Student: The target is a DUF4303 domain-containing protein from Paenibacillus: MKPTQEIEALTAEIADVARTSFRTLFENGERYYYCTLFTTGEGHAPSISAWSWEALEREAARQGEESGTPGSTIAELIKWSYADSPYCCFRDENFDDVKQLFMEVLPLRNLKLTNGIVNLIRG
The starting nanobody, numbered sequentially along its chain: QVQLVESGGGLVQAGGSLRLSCAASGSTSSIISIGWYRQAPGKQRELVAVIRSFESPQYADSVEGRSTISSDNAKNTVYLQLSSLKPEDTAVYYCNANVLINGSWNNKKFYWGQGTQVTVSS

Folding the sequences together gives this model.
């Protein structure tokens, strides 16, 4: 298979899995204001994250209570963070076949994500 | 399952600088963010800065432009560099970790260090 055809097939599979995963998540009836497809870079298969206003309120209240910081302040700080969402990596098992294809198709060696305190922000 | 130890606090003159360290141990692979909070006497605890996996660092407005949060992943240590210190920065500074429980993004818990005192004299 030519690389272009492999990338197109991979793209279509990612789109199908993401769409299915979001549709399942949206069945809970919450009002969503943020959805994303993200990767850690360097050949890692993607995952999804999302925020609803209801999830934001709950998580902000939880972090606020645990930190002693007002929940309204916390909400503004986490509002756009895909990683703080309780819905981060929702149904990640749906991406299992994609993960295998991703590792087989991409020529780049994946850099191992360190599991400690990790900031992968590259200048 | 995560232990955090702060260091680097102390007395410093206004206009000076200080670097706080937060060393993490235990189940560090489950840490998704390390944050610095502070609490002055009689005030609510407030977020100062946070470093998150795969996201840019974020800062409270009160320290924006005067602080840098960074990590040394080989040492499982996060640093908070504070500069141009003011008397209102006087507080106990706490490090915290937001940690996945059993790998579940819907089940996170904060773990806290014991705090380190920063006192800024005029």
């Amino acid at each position: 298979m030519k690389p272009t055809q492999e990338i197109e097939a991979l793209t279509a599979e990612i789109a199908d899995v993401a769409r299915t995963s979001f549709r399942t998540l949206f069945e809970n009836g919450e009002r969503y204001y943020y959805c994303t497809l993200f990767t850690t870079g360097e050949g890692h298969a993607p995952s999804i994250s999302a925020w609803s206003w209801e999830a934001l309120e709950r998580e902000a209240a939880r972090q606020g209570e645990e930190s002693g910081t007002p929940g309204s302040t916390i909400a503004e700080l986490i509002k756009w963070s895909y990683a703080d969402s309780p819905y981060c990596c929702f149904r990640d098992e749906n991406f299992d076949d994609v993960k295998q294809l991703f590792m087989e198709v991409l020529p780049l060696r994946n850099l191992k994500l360190t599991n400690g305190i990790v900031n992968l922000i590259r200048g | 399952q995560v232990q955090l130890v702060e260091s680097g606090g102390g007395l410093v003159q206004a206009g000076g600088s200080l670097r706080l360290s937060c060393a993490a141990s235990g189940s560090t692979s489950s840490i998704i963010s390390i944050g610095w909070y502070r609490q002055a006497p009689g005030k609510q605890r407030e977020l100062v800065a946070v470093i998150r996996s795969f996201e840019s660092p974020q800062y409270a407005d009160s320290v924006e432009g005067r602080s840098t949060i960074s990590s040394d992943n080989a040492k499982n240590t996060v640093y908070l560099q504070l500069s141009s210190l003011k008397p209102e920065d006087t507080a106990v500074y706490y490090c915290n970790a937001n940690v996945l429980i059993n790998g579940s993004w819907n089940n996170k818990k904060f773990y806290w260090g014991q705090g380190t005192q920063v006192t800024v004299s005029s």

Tutor: Every structure and every effect on binding here is a computational prediction, not a measurement.

Student: Would changing the binder's arginine 52 to lysine and glutamate 55 to alanine be a gain or a loss for binding?

Tutor: A large predicted loss. In the starting design, these CDR2 residues grip one patch of the target: Arg52 forms a salt bridge with Asp84 and hydrogen-bonds to the Leu77 backbone, while Glu55 bonds to Ser81 and the backbone of Tyr82 and Ala83. The candidate has no reliable pose. Lysine offers fewer hydrogen-bonding options and alanine's side chain none, so either could be responsible.

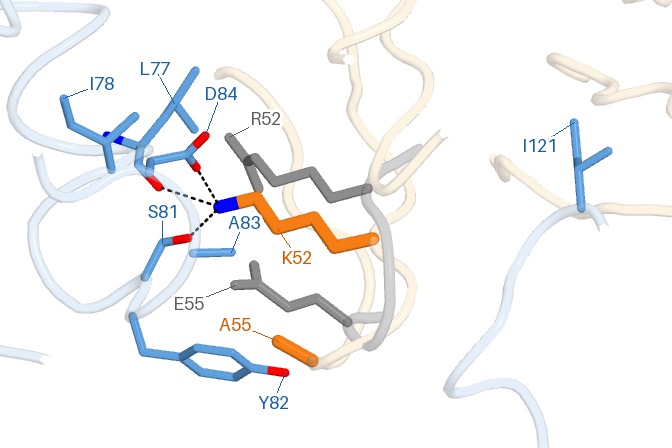
Arginine 52 to lysine and glutamate 55 to alanine near target Leu77, Ser81 and Asp84, with old side chains gray, new ones orange and target residues blue. Throughout, dashed lines are the polar contacts of just the one model drawn; the description keeps to bonds found in a majority of the models.

Student: With arginine 52 to serine and asparagine 106 to serine, does the binder retain less affinity than the best design so far?

Tutor: Yes, far less is predicted. No clear binding arrangement emerges. Asn106 in CDR3 only grazes the target's Pro86, so suspicion falls on position 52, where a short, neutral serine cannot replace a salt bridge.

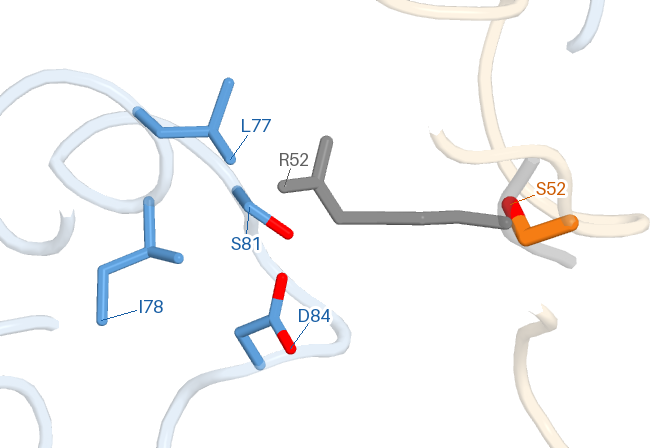
Arginine 52 to serine beside target Leu77, Ser81 and Asp84.

Student: Should threonine 28 to isoleucine and tryptophan 105 to isoleucine go into affinity maturation?

Tutor: No, they seem to undermine predicted binding severely. Thr28 in CDR1 has no consistent contact, but Trp105 in CDR3 lies against the target's Ala83, Cys88 and Cys89. The candidate's placement is uncertain; perhaps a branched isoleucine cannot stand in for a broad, flat ring.

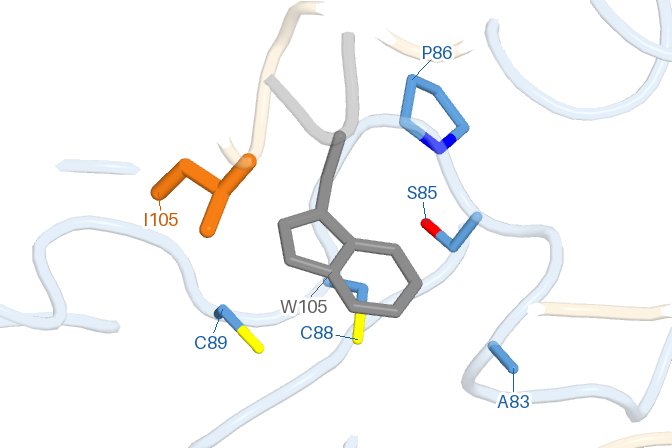
Tryptophan 105 to isoleucine, overlaid on the earlier pose near target Ala83, Cys88 and Cys89.

Student: What happens to binding with arginine 52 to serine and phenylalanine 54 to leucine?

Tutor: It likely drops sharply. The binder gives up Arg52's charge again, along with the CDR2 ring resting on the target's Thr40, and finds no convincing fit. Ser52 already appears in another large loss, so this says little about leucine.

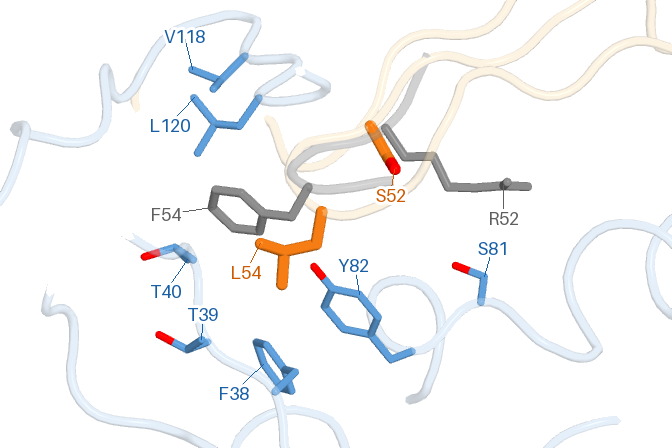
Arginine 52 to serine and phenylalanine 54 to leucine, overlaid on the earlier pose near target Thr40 and Ser81.

Student: After phenylalanine 54 to methionine and phenylalanine 110 to histidine, does the binder attach better?

Tutor: No, it is predicted to attach far less well. Phe110 in CDR3 leans on Gln63 and Glu66 of a target helix, and its backbone bonds to Glu66. Smaller, more polar histidine may cover that surface poorly, but with no dependable pose and Phe54 also replaced, the cause stays open.

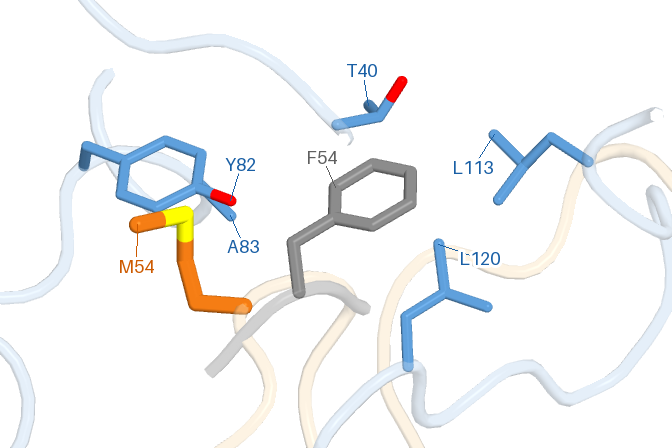
Phenylalanine 54 to methionine, overlaid on the earlier pose near target Thr40 and Tyr82.

Student: Would isoleucine 32 to phenylalanine and glutamine 58 to phenylalanine be a gain or a loss?

Tutor: Neither, by the predictions. In CDR1, Ile32 only brushes the target's Ala83, whereas the larger Phe32 rests on Ala83 and Asp84. In CDR2, Phe58 keeps Gln58's packing on the target's Leu77 but cannot hydrogen-bond to its backbone. The binder shifts, trading other contacts too, and the effects apparently cancel. Neither edit is kept.

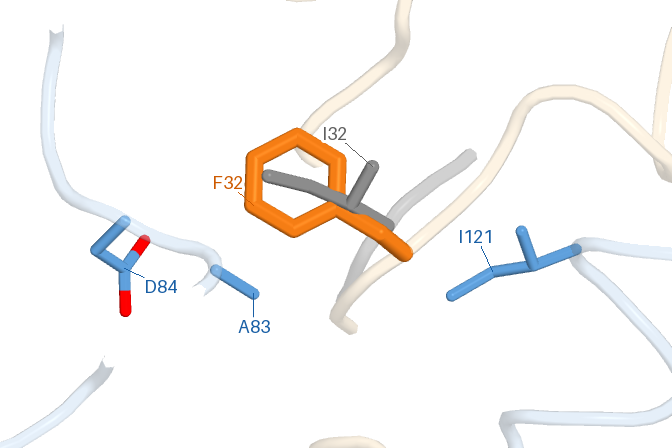
Isoleucine 32 to phenylalanine beside target Ala83 and Asp84.

Student: Does the candidate with isoleucine 32 to leucine and arginine 52 to isoleucine retain less affinity?

Tutor: Yes, much less is expected. It lacks a trustworthy pose. The edit at 32 is mild, while a hydrocarbon at 52 offers nothing to the charge of the target's Asp84, making that the likelier cause.

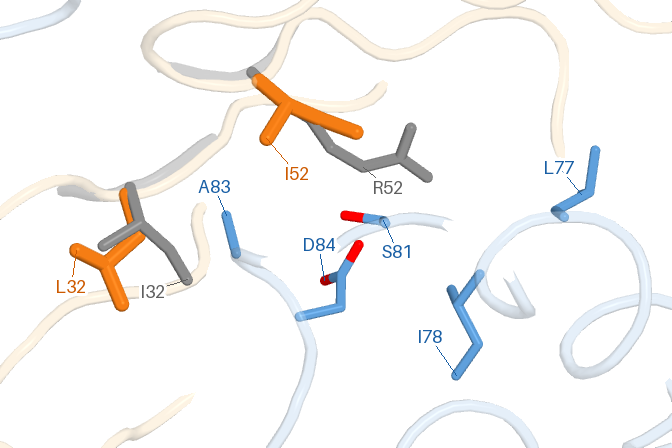
Isoleucine 32 to leucine and arginine 52 to isoleucine, overlaid on the earlier pose near target Ala83 and Asp84.

Student: Should threonine 28 to serine and isoleucine 34 to valine go into affinity maturation?

Tutor: No, predicted binding suffers badly. Neither CDR1 residue touches the target consistently, and each merely loses a methyl group, yet the binder no longer docks convincingly. The contacts do not explain this.

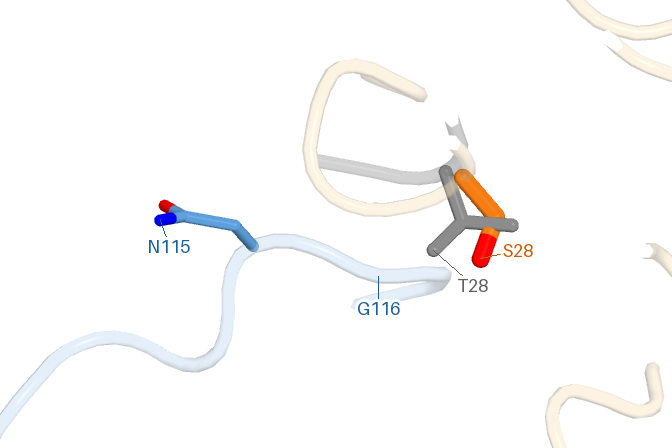
Threonine 28 to serine, overlaid on the earlier pose near target Asn115 and Gly116.

Student: What happens with serine 53 to methionine and asparagine 106 to proline?

Tutor: Binding likely falls steeply. Ser53 in CDR2 and Asn106 only skim the target, at Tyr82 and Pro86 respectively, so little direct contact is at stake. Proline restricts the backbone and might distort CDR3, but without a settled pose that is a guess.

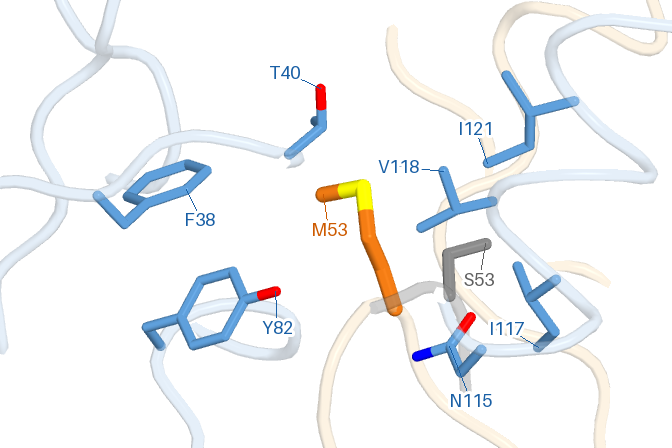
Serine 53 to methionine near target Phe38, Tyr82 and Val118.

Student: After asparagine 98 to aspartate and phenylalanine 110 to glycine, does the binder attach better?

Tutor: No, it is modelled as attaching much less well. Asn98 in CDR3 sits at the fringe of the target's Arg62, Gln63 and Asp84. Glycine removes Phe110's whole side chain and may loosen the loop, which could explain why no firm pose appears, though the added charge is not tested separately.

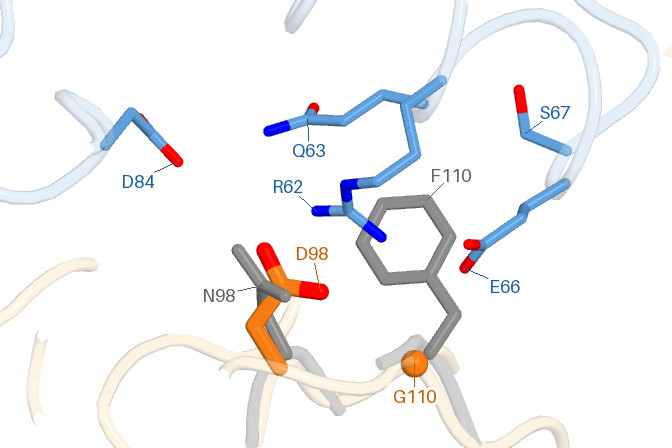
Asparagine 98 to aspartate and phenylalanine 110 to glycine, overlaid on the earlier pose near target Arg62, Gln63 and Glu66.

Student: Would serine 56 to glycine and tryptophan 105 to tyrosine be a gain or a loss?

Tutor: A predicted gain. Tyr105 covers the same target residues as tryptophan, Ala83, Cys88 and Cys89, suggesting that a smaller aromatic ring suffices. Position 56 makes no lasting contact either way, though glycine may ease the CDR2 turn. The binder's Lys108 gains a salt bridge with the target's Glu59 and loses its bond to the Ser85 backbone, while the binder's Glu55 comes near the like-charged target Asp84. Neither edit can claim the credit alone, and both enter the best design so far.

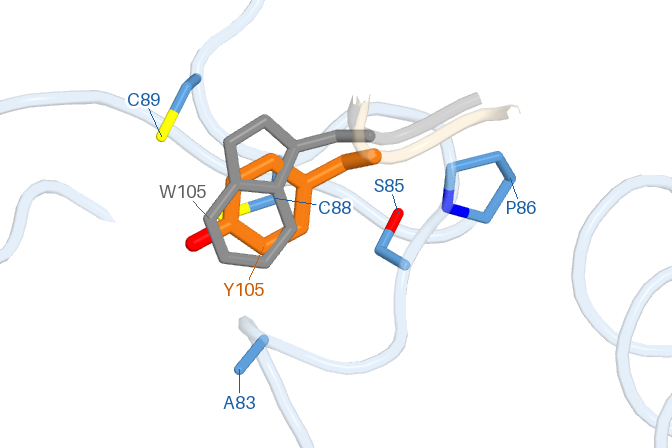
Tryptophan 105 to tyrosine beside target Ala83, Cys88 and Cys89.

Student: With threonine 28 to asparagine and phenylalanine 110 to leucine, does it retain less affinity than that design?

Tutor: Yes, far less is predicted. Phe110 now spans the target's Gln63, Glu66 and Ser67, and leucine may lack the flat face for that. However, the candidate has no clear pose, and every edit to the noncontacting Thr28 also accompanies a large loss.

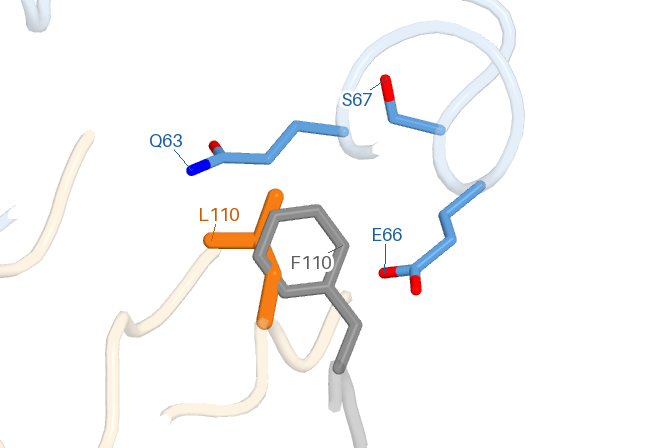
Phenylalanine 110 to leucine beside target Gln63, Glu66 and Ser67.

Student: Should arginine 52 to isoleucine and phenylalanine 110 to tyrosine go into affinity maturation?

Tutor: No, they are expected to weaken binding greatly. Isoleucine again removes the partner of the target's Asp84, and the placement becomes unreliable. Tyrosine preserves the ring at 110, but whether its hydroxyl is tolerated cannot be read from this pair.

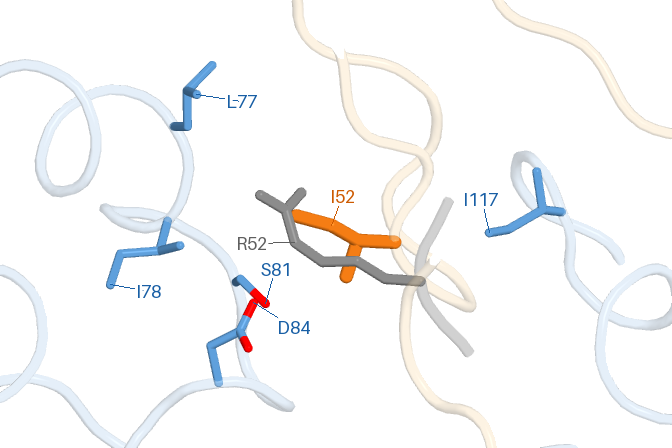
Arginine 52 to isoleucine beside target Leu77, Ser81 and Asp84.

Student: What happens with serine 33 to valine and lysine 108 to asparagine?

Tutor: Binding likely goes down a long way. Ser33 in CDR1 has no regular contact. Lys108 in CDR3, although close to the target's positive Arg62, pairs with Glu59 and bonds to the Asp84 backbone. Asparagine lacks that charge and reach, plausibly explaining why the binder fails to settle.

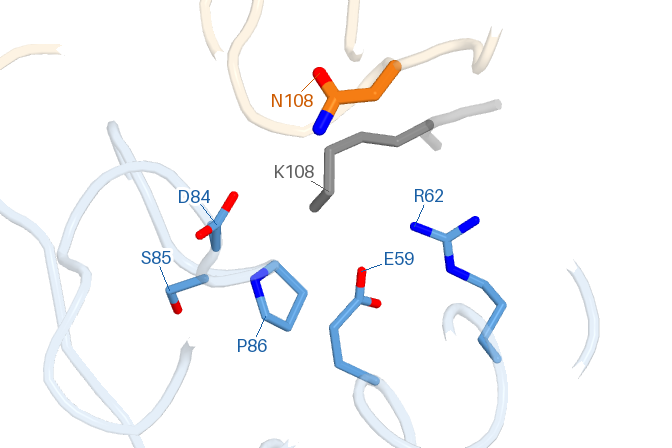
Lysine 108 to asparagine near target Glu59, Arg62 and Asp84.

Student: After serine 53 to tyrosine and asparagine 106 to leucine, does the binder attach better?

Tutor: Yes, it is predicted to attach better. Two glancing contacts become hydrophobic packing: Tyr53 meets the target's Val118, and Leu106 lies on Pro86 and Tyr87. This may outweigh what the shifted binder gives up, including Arg52's bond to the target's Leu77 backbone and Tyr105's contact with Ala83. Both edits join the best design so far, their shares unknown.

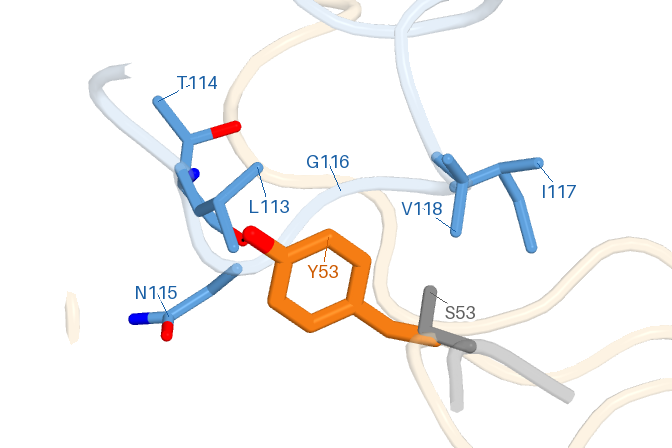
Serine 53 to tyrosine near target Asn115, Ile117 and Val118.

Student: Would phenylalanine 54 to asparagine and asparagine 98 to aspartate be a gain or a loss?

Tutor: A computed gain. Asn54 keeps phenylalanine's contact with the target's Thr40 and its backbone bond to Tyr82, then adds hydrogen bonds to Tyr82, Arg122 and the Thr39 backbone. An amide seems to suit these polar groups. At 98, a hydrogen bond to the target's Arg62 becomes a salt bridge, despite the negative Glu59 and Asp84 nearby. The pose shifts too, bringing the binder's Ile51 onto the target's Leu120. Both edits are carried forward, and Asp98's presence here suggests that Gly110 was the problem in its earlier pairing.

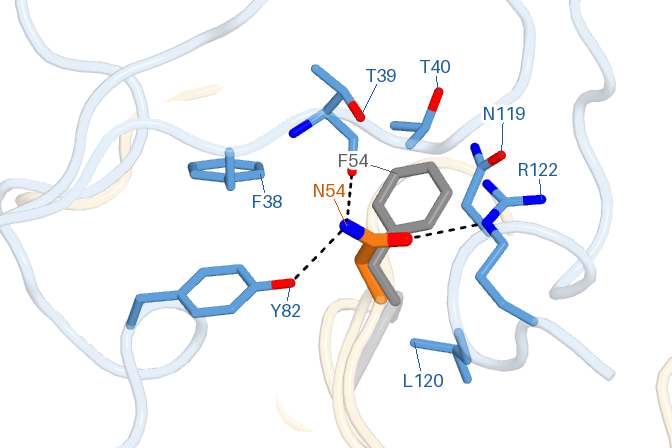
Phenylalanine 54 to asparagine near target Thr39, Thr40, Tyr82 and Arg122.

Student: Does the candidate with isoleucine 32 to glycine and serine 104 to threonine retain less affinity?

Tutor: Yes, much less is predicted. Ile32 only lightly touches the target's Ala83 and Leu120, and Ser104 in CDR3 has no stable contact, so the contacts hardly explain why the pose becomes doubtful. Glycine might make CDR1 too flexible.

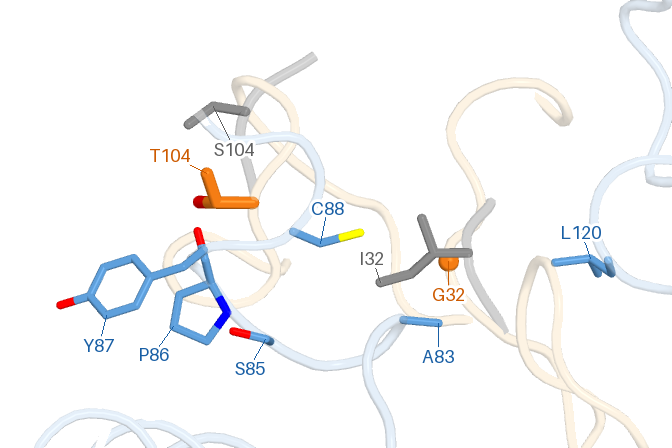
Isoleucine 32 to glycine and serine 104 to threonine, overlaid on the earlier pose near target Ala83, Pro86 and Leu120.

Student: Which design is best overall?

Tutor: The one carrying Tyr53, Asn54, Gly56, Asp98, Tyr105 and Leu106. Its predicted binding is far better than the starting design's, though confidence in the modelled interface is only moderate.
Its sequence is: QVQLVESGGGLVQAGGSLRLSCAASGSTSSIISIGWYRQAPGKQRELVAVIRYNEGPQYADSVEGRSTISSDNAKNTVYLQLSSLKPEDTAVYYCNADVLINGSYLNKKFYWGQGTQVTVSS

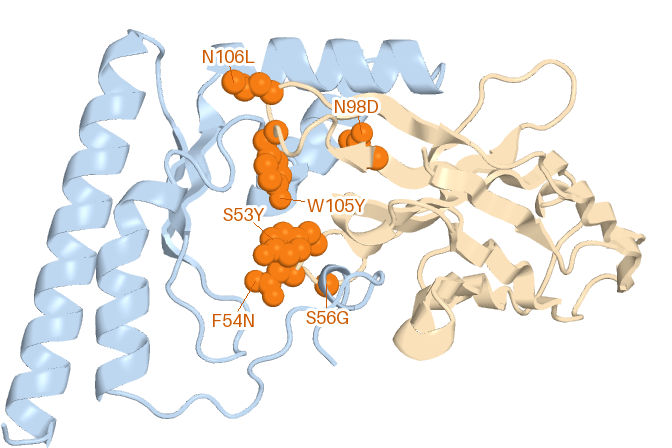
The final complex, with the target pale blue, the binder pale orange and side chains that differ from the start as orange spheres.

Student: What does this target want from a binder?

Tutor: The predictions favor a polar CDR2 core: Arg52 pairing with the target's Asp84, Glu55 bonding along Ser81 to Ala83, and Asn54 reaching Thr39, Tyr82 and Arg122. In CDR3 they favor complementary charges, with Asp98 facing the target's Arg62 and Lys108 facing Glu59.

Around these, they favor rings and hydrophobic side chains. Tyr53 ends up against the target's Phe38, Ala83 and Asn119, Tyr105 and Leu106 cover the loop from Pro86 to Cys89, and Phe110 lies on the helix from Gln63 to Ser67. The binder's Ile31, Ile34 and Ile51 gather around the target's Leu120.

They argue against replacing Arg52 or Lys108, giving up the aromatic ring at 105 or the phenylalanine at 110, and assuming that CDR1 residues with little contact are free to change. Since every edit comes in a pair, each single-position preference remains an inference.